The target was a DUF3870 domain-containing protein from Clostridiaceae.

Target sequence: MKYYDDDTVYFISYAKLPTEISAAALHKVVGIGLIINIKTGRIVDVSCTLLTQEAKDFMKSILVGRNVHEEDVDEIIQTIKQRYHGYAQKAVGVATRGTIERYNTWKIEQEKK

Starting minibinder: SKAVRFLKRFSPDFSDEELEEFIEAAERVAEGDDLEALHSAAVYIVAAADESPDPEAQEYHAEGFAVPHSNKLDVDELRRILRKGLELARRLN

Predicted structure:
Amino acid sequence: MKYYDDDTVYFISYAKLPTEISAAALHKVVGIGLIINIKTGRIVDVSCTLLTQEAKDFMKSILVGRNVHEEDVDEIIQTIKQRYHGYAQKAVGVATRGTIERYNTWKIEQEKK
Amino acid sequence: SKAVRFLKRFSPDFSDEELEEFIEAAERVAEGDDLEALHSAAVYIVAAADESPDPEAQEYHAEGFAVPHSNKLDVDELRRILRKGLELARRLN
């Protein structure tokens, strides 16, 4: 079991893939979770619902260490566009952006307290 | 139906007929052992629960969201989460 620092939070968001990808399966959805250190803004870990361990490890390799306080979200999403060329590329980008935006909204609300 | 309304929050661009088809497909998938289909349906239901303002749906999401994110997918756990999510979707007001 992996333990995360008390200064980390876990946000997750989901995005749908286009229906034509798999007519035999239900409409596919991807989830992207980010574990973020609230003091530094660093992405400490990534979870995703991509099926293969290679895809999961690849998402970690391109996102862990990025900084959601210091980088424009578009820069982070551009890395996905440049390096992940599967049918889920757009959905992964949408879900990752959604997760970062949920964190940013939450962070702003915490700072008002 | 209640289940259609439950799914509509995550999928507002799908018709009620399309969502009924998804529910029927998910129910059939829940009776089998197809890992990829179970995973797809479970992720969908978990995502829909995340969109629901109902506290019971949020509790369901908190309990189950990690199952389809796991590095080692478990058919029995995916089926359990899918069945629980479908029951929830049929019941919520």
């Amino acid at each position: 079991m992996k333990y995360y620092d008390d200064d980390t939070v876990y946000f997750i968001s989901y995005a749908k893939l286009p229906t034509e990808i798999s007519a035999a399966a239900l409409h596919k959805v991807v989830g992207i979770g980010l574990i973020i250190n609230i003091k530094t803004g660093r992405i400490v870990d990534v979870s995703c619902t991509l099926l293969t361990q290679e895809a999961k490890d690849f998402m970690k390799s391109i996102l862990v260490g990025r900084n959601v306080h210091e980088e424009d979200v578009d820069e982070i999403i551009q890395t996905i566009k440049q390096r992940y060329h599967g049918y889920a590329q757009k959905a992964v980008g949408v879900a990752t952006r959604g997760t970062i935006e949920r964190y940013n909204t939450w962070k702003i609300e915490q700072e008002k307290k | 139906s209640k289940a259609v309304r439950f799914l509509k929050r995550f999928s507002p661009d799908f018709s009620d007929e399309e969502l009924e088809e998804f529910i029927e497909a998910a129910e059939r998938v829940a009776e089998g052992d197809d890992l990829e289909a179970l995973h797809s349906a479970a992720v969908y239901i978990v995502a829909a629960a995340d969109e629901s303002p109902d506290p019971e749906a949020q509790e369901y999401h908190a309990e189950g969201f990690a199952v389809p994110h796991s590095n080692k997918l478990d058919v029995d756990e995916l089926r359990r989460i899918l069945r629980k999510g479908l029951e929830l979707a049929r019941r919520l007001n």

All structures and binding outcomes here were predicted by computation, not measured.

The first mutant was Phe14→Asn/Ala47→Val. In the starting design, which served as the reference, the binder's loop residue Phe14 lay against target Lys16 and His27, and its Ala47, in helix 3, touched target Tyr14. The mutant came out behind in the prediction. It gave no reliable bound arrangement, so the effects of losing the ring and adding a branched side chain could not be separated.

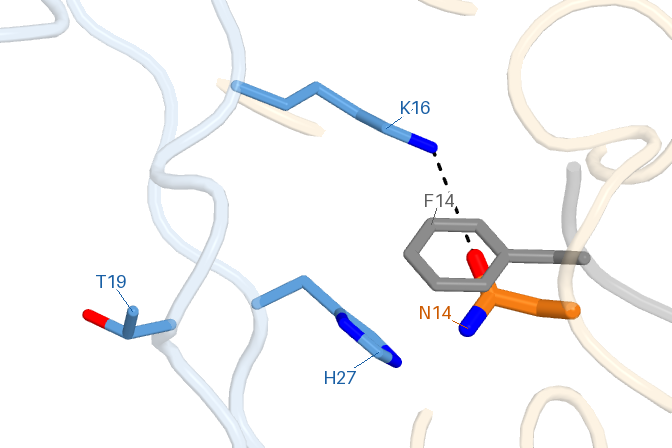
Phe14→Asn, with the old side chain gray, the new one orange, and target Lys16, Thr19 and His27 blue. These views use one predicted model apiece and draw its polar contacts as dashes; a bond that most other predictions lack is treated as absent in the text.

His39→Ser/Ala41→Leu altered helix 3. His39 had hydrogen-bonded to the backbone of target Thr49 and packed against Thr49 and Leu51, while Ala41 touched target Leu26. The prediction put this mutant about level with the reference, which was kept. Ser39 only grazed target Leu51, Leu41 found no lasting partner, and binder Val46 and His69 lost contacts. Why these losses cost so little was unclear.

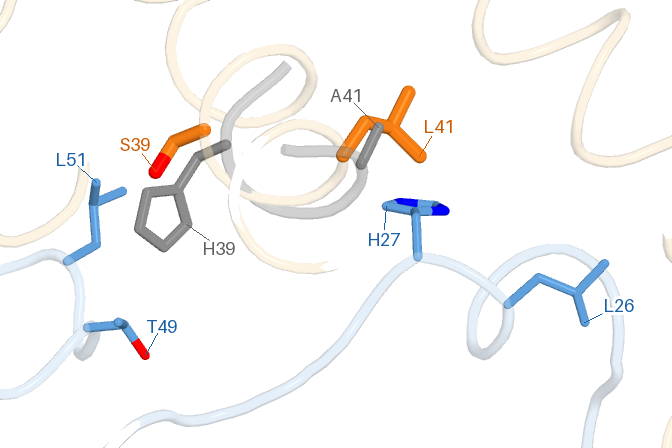
His39→Ser/Ala41→Leu beside target Leu26, His27, Thr49 and Leu51.

Ala25→Phe/Asp50→Tyr replaced a helix 2 alanine touching target Leu26 and a helix 3 aspartate that met target Tyr14 and formed a salt bridge with Arg102. The mutant came out roughly even and was not adopted. Phe25 rested on target Ala24. Tyr50 packed against target Ile12, Tyr14 and Arg102, hydrogen-bonding to Arg102 and the Ile12 backbone. These gains may have merely offset losing the salt bridge and binder Phe65's contact with target Ile12.

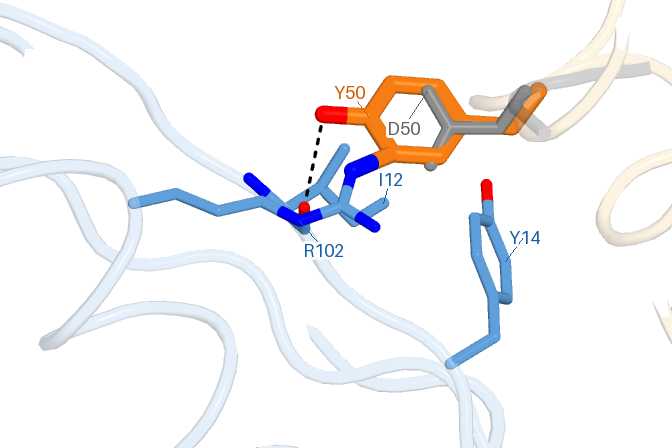
Asp50→Tyr with target Ile12, Tyr14 and Arg102.

His39→Tyr/His61→Phe exchanged two histidines, the first bonded to the backbone of target Thr49 and the second, in helix 4, packed against and hydrogen-bonded to target Tyr14. This pair fell behind in the prediction. The binder could not be placed with confidence. Phenylalanine cannot reproduce histidine's hydrogen bond, which may have contributed.

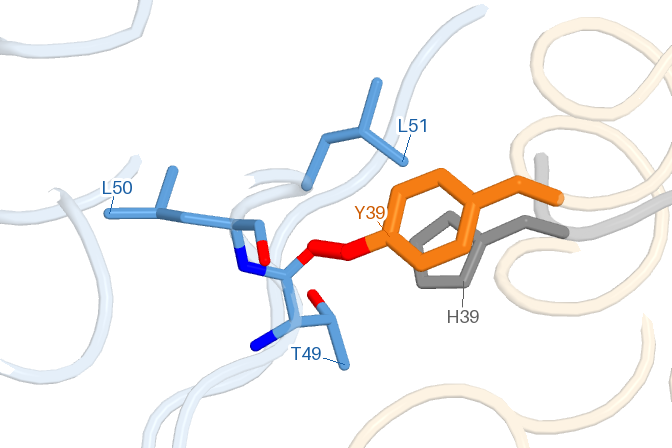
His39→Tyr near target Thr49, Leu50 and Leu51.

Ala41→Arg/Pro68→Leu changed the alanine against target Leu26 and a helix 4 proline that only brushed target Cys48, Thr49 and Lys56. It came out far ahead in the prediction and became the reference. Arg41 hydrogen-bonded to the backbone of target Ala24, while Leu68 packed against target Thr49 and bonded through its own backbone to Lys56. The binder shifted, bringing its Leu35 onto target Leu51 and its Phe65 onto target Tyr14 and Ser47, while its Glu36, His39 and Val46 gave up some packing. Arginine's reach and the removal of a proline from a helix could both have helped, but neither was tested alone.

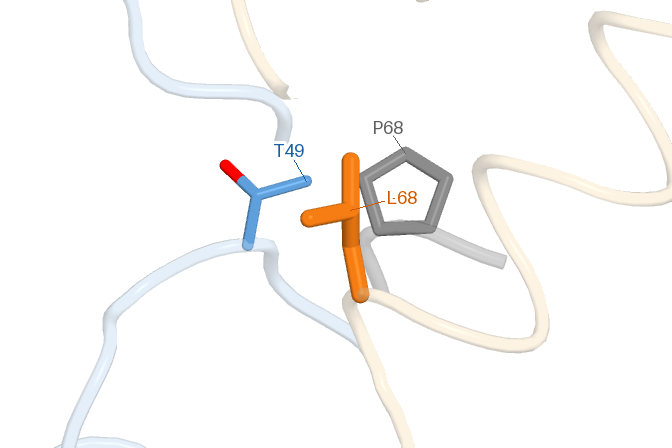
Pro68→Leu beside target Thr49.

On this background, Glu36→Asn/Leu68→Ser replaced a helix 3 glutamate that skimmed target Leu51 and the leucine on target Thr49. The prediction placed it far behind. Asn36 remained marginal, Ser68 scarcely reached Thr49 and lost the backbone bond to target Lys56, and binder Leu35 and Leu73 left target Leu51. The loss of nonpolar packing probably outweighed gains elsewhere.

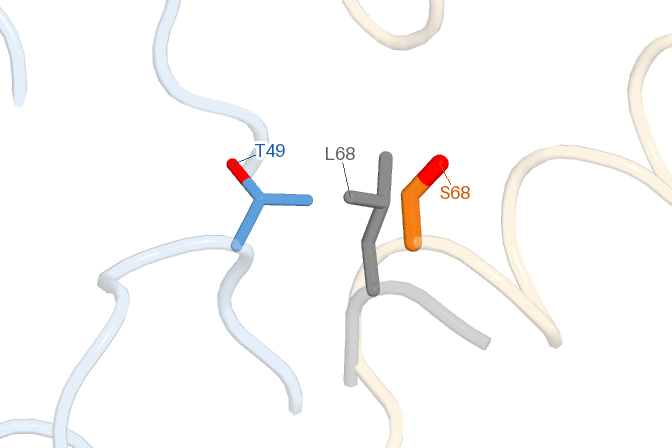
Leu68→Ser beside target Thr49.

Phe14→Lys/His61→Phe edited the loop ring, which now lay on target Leu26 and His27, and the histidine bonded to target Tyr14. The mutant came out far behind. Both new side chains kept their packing partners, but the hydrogen bond vanished and binder Phe65 left target Ser47 and Thr49. The missing bond was a plausible cause, as was added positive charge in a loop near target Lys16.

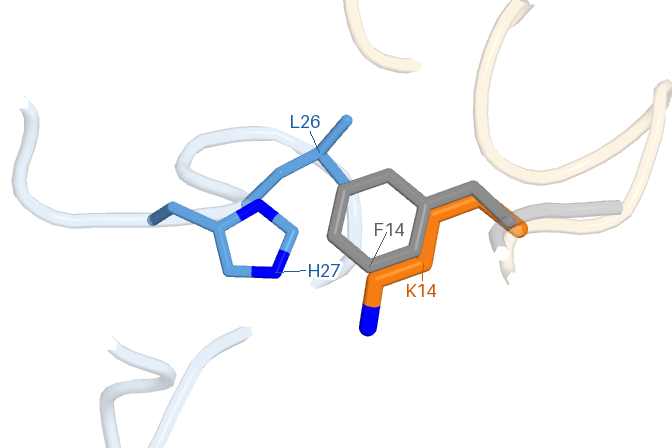
Phe14→Lys with target Leu26 and His27.

In Phe22→Met/Phe65→Asn, the first ring had only grazed target Leu26 from helix 2, whereas the second spanned target Ile12, Tyr14, Ser47 and Thr49 from helix 4. The result was far behind the reference. Met22 settled against Leu26, but Asn65 offered only a hydrogen bond to Tyr14. A small amide probably could not replace a ring covering so much of the target's strands.

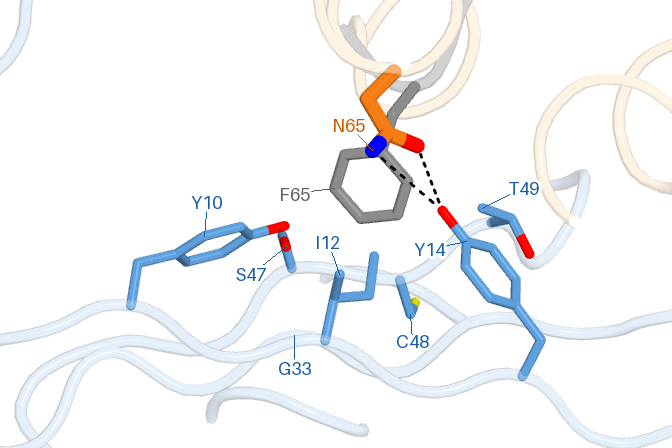
Phe65→Asn among target residues including Ile12, Tyr14, Ser47 and Thr49.

His61→Asn/Leu68→Phe changed the helix 4 partners of target Tyr14 and Thr49. In the prediction it landed far behind. Asn61 kept the hydrogen bond to Tyr14 without the packing, and Phe68 reproduced leucine's contacts. Binder Phe65 also left Tyr14, and binder Leu35 left target Leu51. Together with the His61→Phe mutants, this suggested that position 61 needed both a ring and a polar group, although extra bulk at 68 may also have mattered.

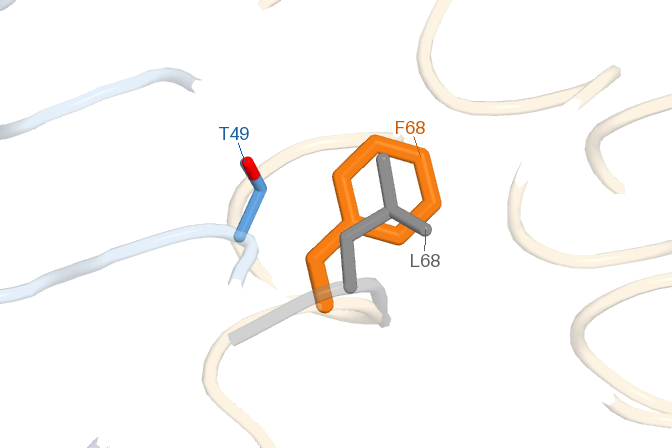
Leu68→Phe next to target Thr49.

Arg41→Ile/His69→Glu replaced the arginine bonded to the backbone of target Ala24 and a helix 4 histidine resting on target Ser47. It came out far behind, with no dependable placement of the binder. Isoleucine's side chain cannot donate a hydrogen bond, and glutamate may have been costly to bury, but no contacts were available to support either idea.

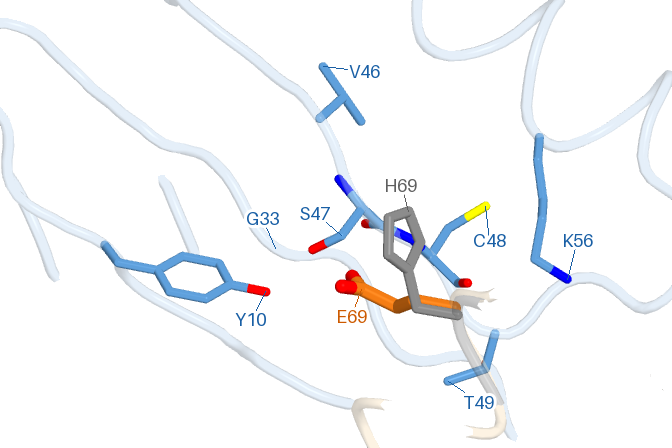
His69→Glu, with the mutant laid onto the reference pose, near target Ser47, Cys48, Thr49 and Lys56.

Arg41→Trp/Ala47→Phe put aromatic rings at the helix 3 positions that met target Ala24 and Tyr14. The prediction left this mutant far behind. No trustworthy complex emerged, so crowding by the larger side chains remained only a guess.

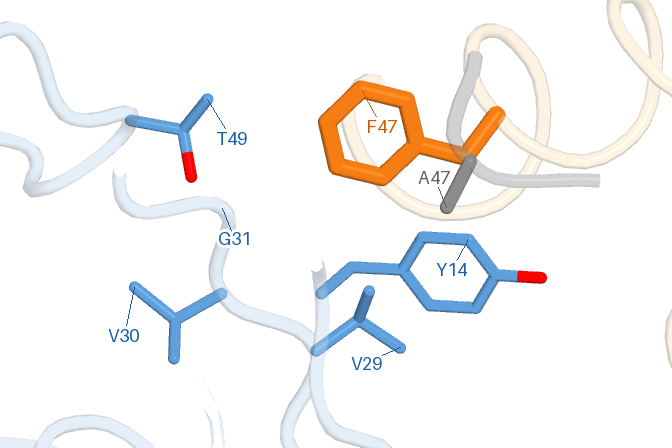
Ala47→Phe with target Tyr14, Val29, Val30, Gly31 and Thr49.

Phe10→Gln/His69→Glu changed the histidine on target Ser47 along with a helix 1 residue that packed against target Lys16 and Val29 and bonded through its backbone to Lys16. The mutant fell far behind. The binder sat differently, with Gln10 just brushing target Leu26, His27 and Lys28, and Glu69 skimming target Tyr14 and Arg102. Trading both rings for flexible polar groups may have unseated the earlier arrangement.

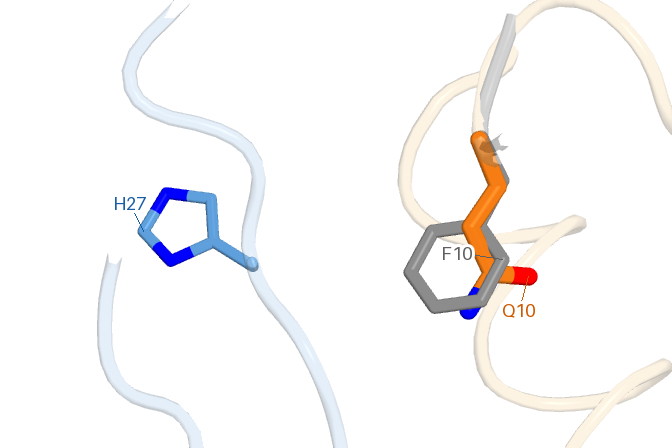
Phe10→Gln near target His27, with the old binder laid onto the new pose.

Phe65→Lys/Leu73→Glu introduced charges in place of the ring across the target's strands and a loop leucine on target Leu51. It came out far behind in the prediction. Lys65 lay along target Tyr10 and Ile12, abandoning Tyr14, Ser47 and Thr49, and Glu73 hardly reached Leu51. A salt bridge from binder Asp50 to target Arg102 apparently could not make up for the lost hydrophobic cover.

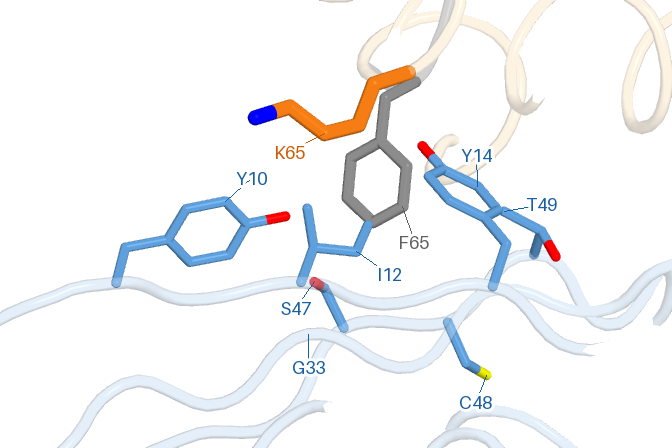
Phe65→Lys among target residues including Tyr10, Ile12, Tyr14, Ser47 and Thr49.

Ala47→Phe/Asn71→Asp altered the alanine on target Tyr14 and a loop asparagine that touched and hydrogen-bonded to target Gln53. The prediction put it far behind. Asp71 kept the packing but not the bond. Phe47 reached target Val29 and Thr49 as well as Tyr14, yet binder Val43, Asp50 and Phe65 lost their contacts with target Thr49, Tyr14 and Ser47, respectively. The ring seemed to gain ground by displacing its neighbours.

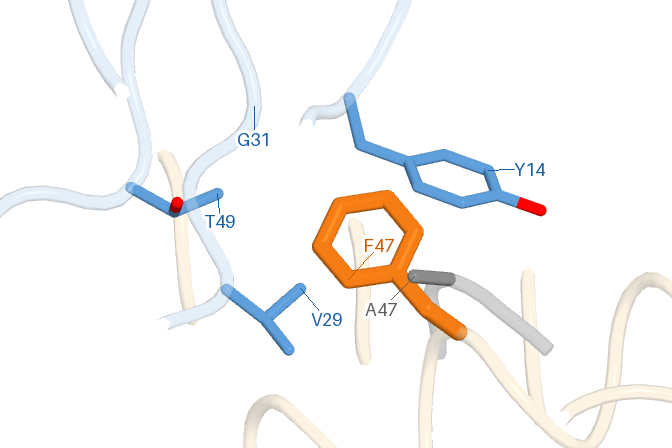
Ala47→Phe against target Tyr14, Val29, Gly31 and Thr49.

Glu18→Tyr/Leu73→Phe involved a helix 2 glutamate with no regular target partner and the leucine on target Leu51. This mutant came out behind. Tyr18 packed along target Ile21, Ser22 and Ala23 and hydrogen-bonded to His27 and the Ile21 backbone, while Phe73 stayed on Leu51. However, binder Phe10 lost its bond to target Lys16, and binder Phe14 and Phe65 left target His27 and Tyr14, respectively. The new patch may have cost more than it added.

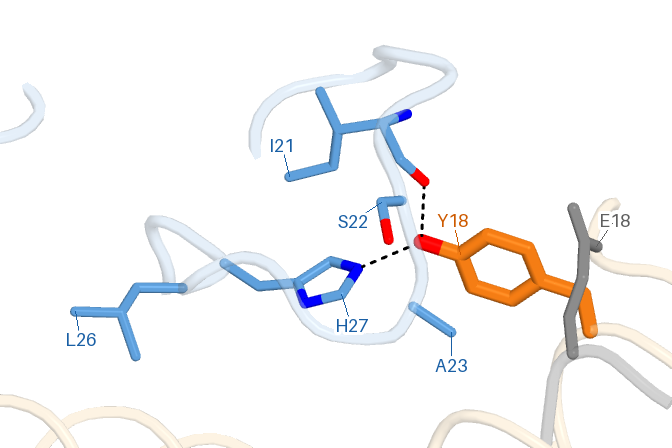
Glu18→Tyr with target Ile21, Ser22, Ala23, Leu26 and His27.

Phe14→Tyr/Ala47→Phe added a hydroxyl to the ring on target Leu26 and His27 and enlarged the alanine on target Tyr14. It ended far behind the reference. The new tyrosine hydrogen-bonded to His27's side chain and backbone, and Phe47 again reached target Val29 and Thr49. Binder Val43 left Thr49, while target Tyr14 lost its contact with binder Asp50 and its bond to binder His61. The recurring losses pointed toward crowding at position 47.

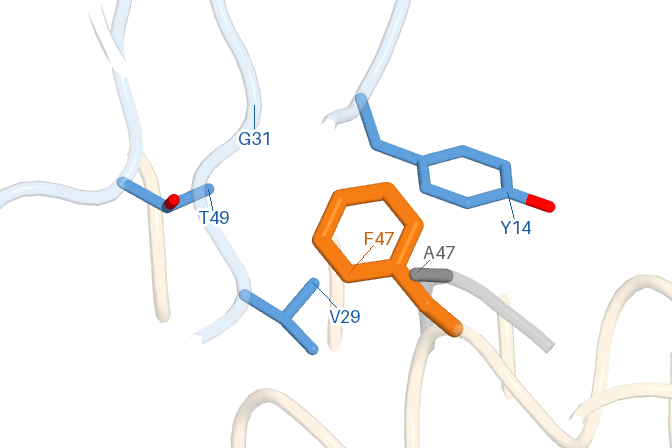
Ala47→Phe amid target Tyr14, Val29, Gly31 and Thr49.

Phe10→Met/Ala47→Gly removed the ring on target Lys16 and Val29 and the methyl group on target Tyr14. The mutant came out behind in the prediction. Met10 still touched Lys16 but lost Val29 and the backbone bond, and Gly47 made only glancing contact with Tyr14. Thinner packing was the likely cost, perhaps compounded by glycine's tendency to loosen helices.

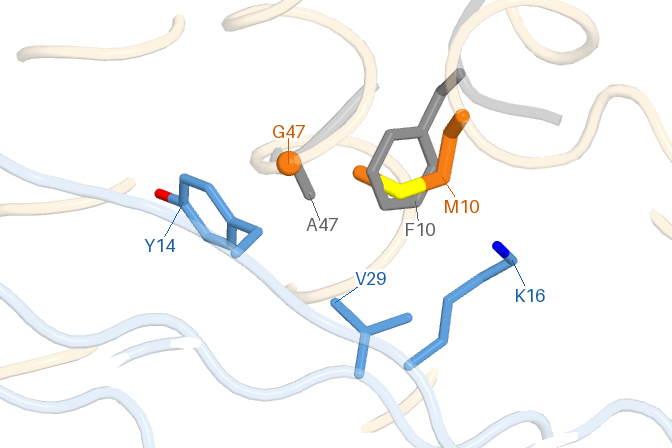
Phe10→Met/Ala47→Gly with target Tyr14, Lys16 and Val29.

Glu21→Leu/His69→Tyr replaced a helix 2 glutamate grazing target Ala23 and the histidine on target Ser47. The prediction placed it behind. Leu21 stayed peripheral, while Tyr69 kept Ser47 and added packing and a hydrogen bond with target Lys60. Binder Asp50 also paired with target Arg102. These gains did not explain the outcome.

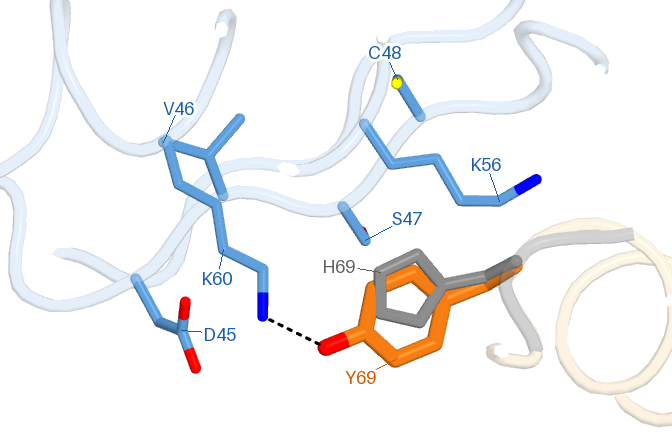
His69→Tyr near target residues including Ser47, Lys56 and Lys60.

Phe14→Glu/His69→Ala exchanged the loop ring on target Leu26 and His27 for an acid and shortened the residue on target Ser47. It came out ahead in the prediction and became the reference. Glu14 retained contact with Leu26 and hydrogen-bonded to His27, Ala69 only brushed target Ser47, Cys48 and Lys56, and binder Asp50 gained the salt bridge to target Arg102. An acid may have suited the region around target His27 and Lys16, and alanine may have eased the fit of helix 4, but the two contributions were not separated.

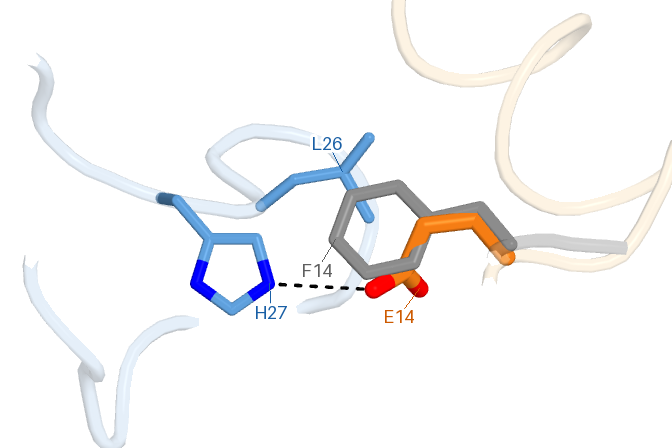
Phe14→Glu beside target Leu26 and His27.

The best design overall carried Phe14→Glu/Ala41→Arg/Pro68→Leu/His69→Ala. It came out far ahead of the start in the prediction, with a confidently modelled interface.

Final sequence: SKAVRFLKRFSPDESDEELEEFIEAAERVAEGDDLEALHSRAVYIVAAADESPDPEAQEYHAEGFAVLASNKLDVDELRRILRKGLELARRLN

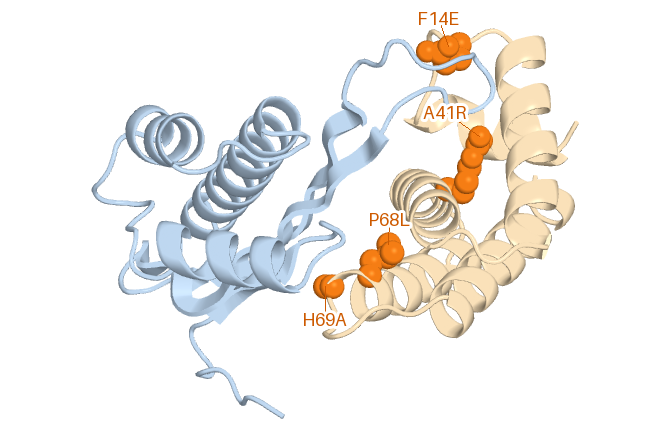
The whole final complex, with the target pale blue, the binder pale orange and the side chains that differ from the start as orange spheres.

The predictions favored a binder that covered the target's strands around Tyr14, with an aromatic ring at binder position 65, a histidine at 61 for both packing and hydrogen bonding, and an alanine at 47. Binder Phe10 held target Lys16 and Val29, binder Val43 and Tyr44 also covered Val29, and binder leucines at 35, 68 and 73 shielded target Thr49 or Leu51. Polar links ran from binder Arg41 and His39 to the target backbone, and from binder Glu14, Asp50 and Asn71 to target His27, Arg102 and Gln53, respectively, although positions 39 and 50 tolerated some change.

Because every mutant carried paired edits, single-position preferences remained inferences. The favored pairs were arginine at 41 with leucine at 68, and glutamate at 14 with alanine at 69. The predictions went against mutants that enlarged or removed the side chain at 47, replaced Phe10 or His61, put glutamate or tyrosine at 69, or made 65, 68 or 73 polar. They favored preserving the fit against the target's strands over adding contacts that disturbed it.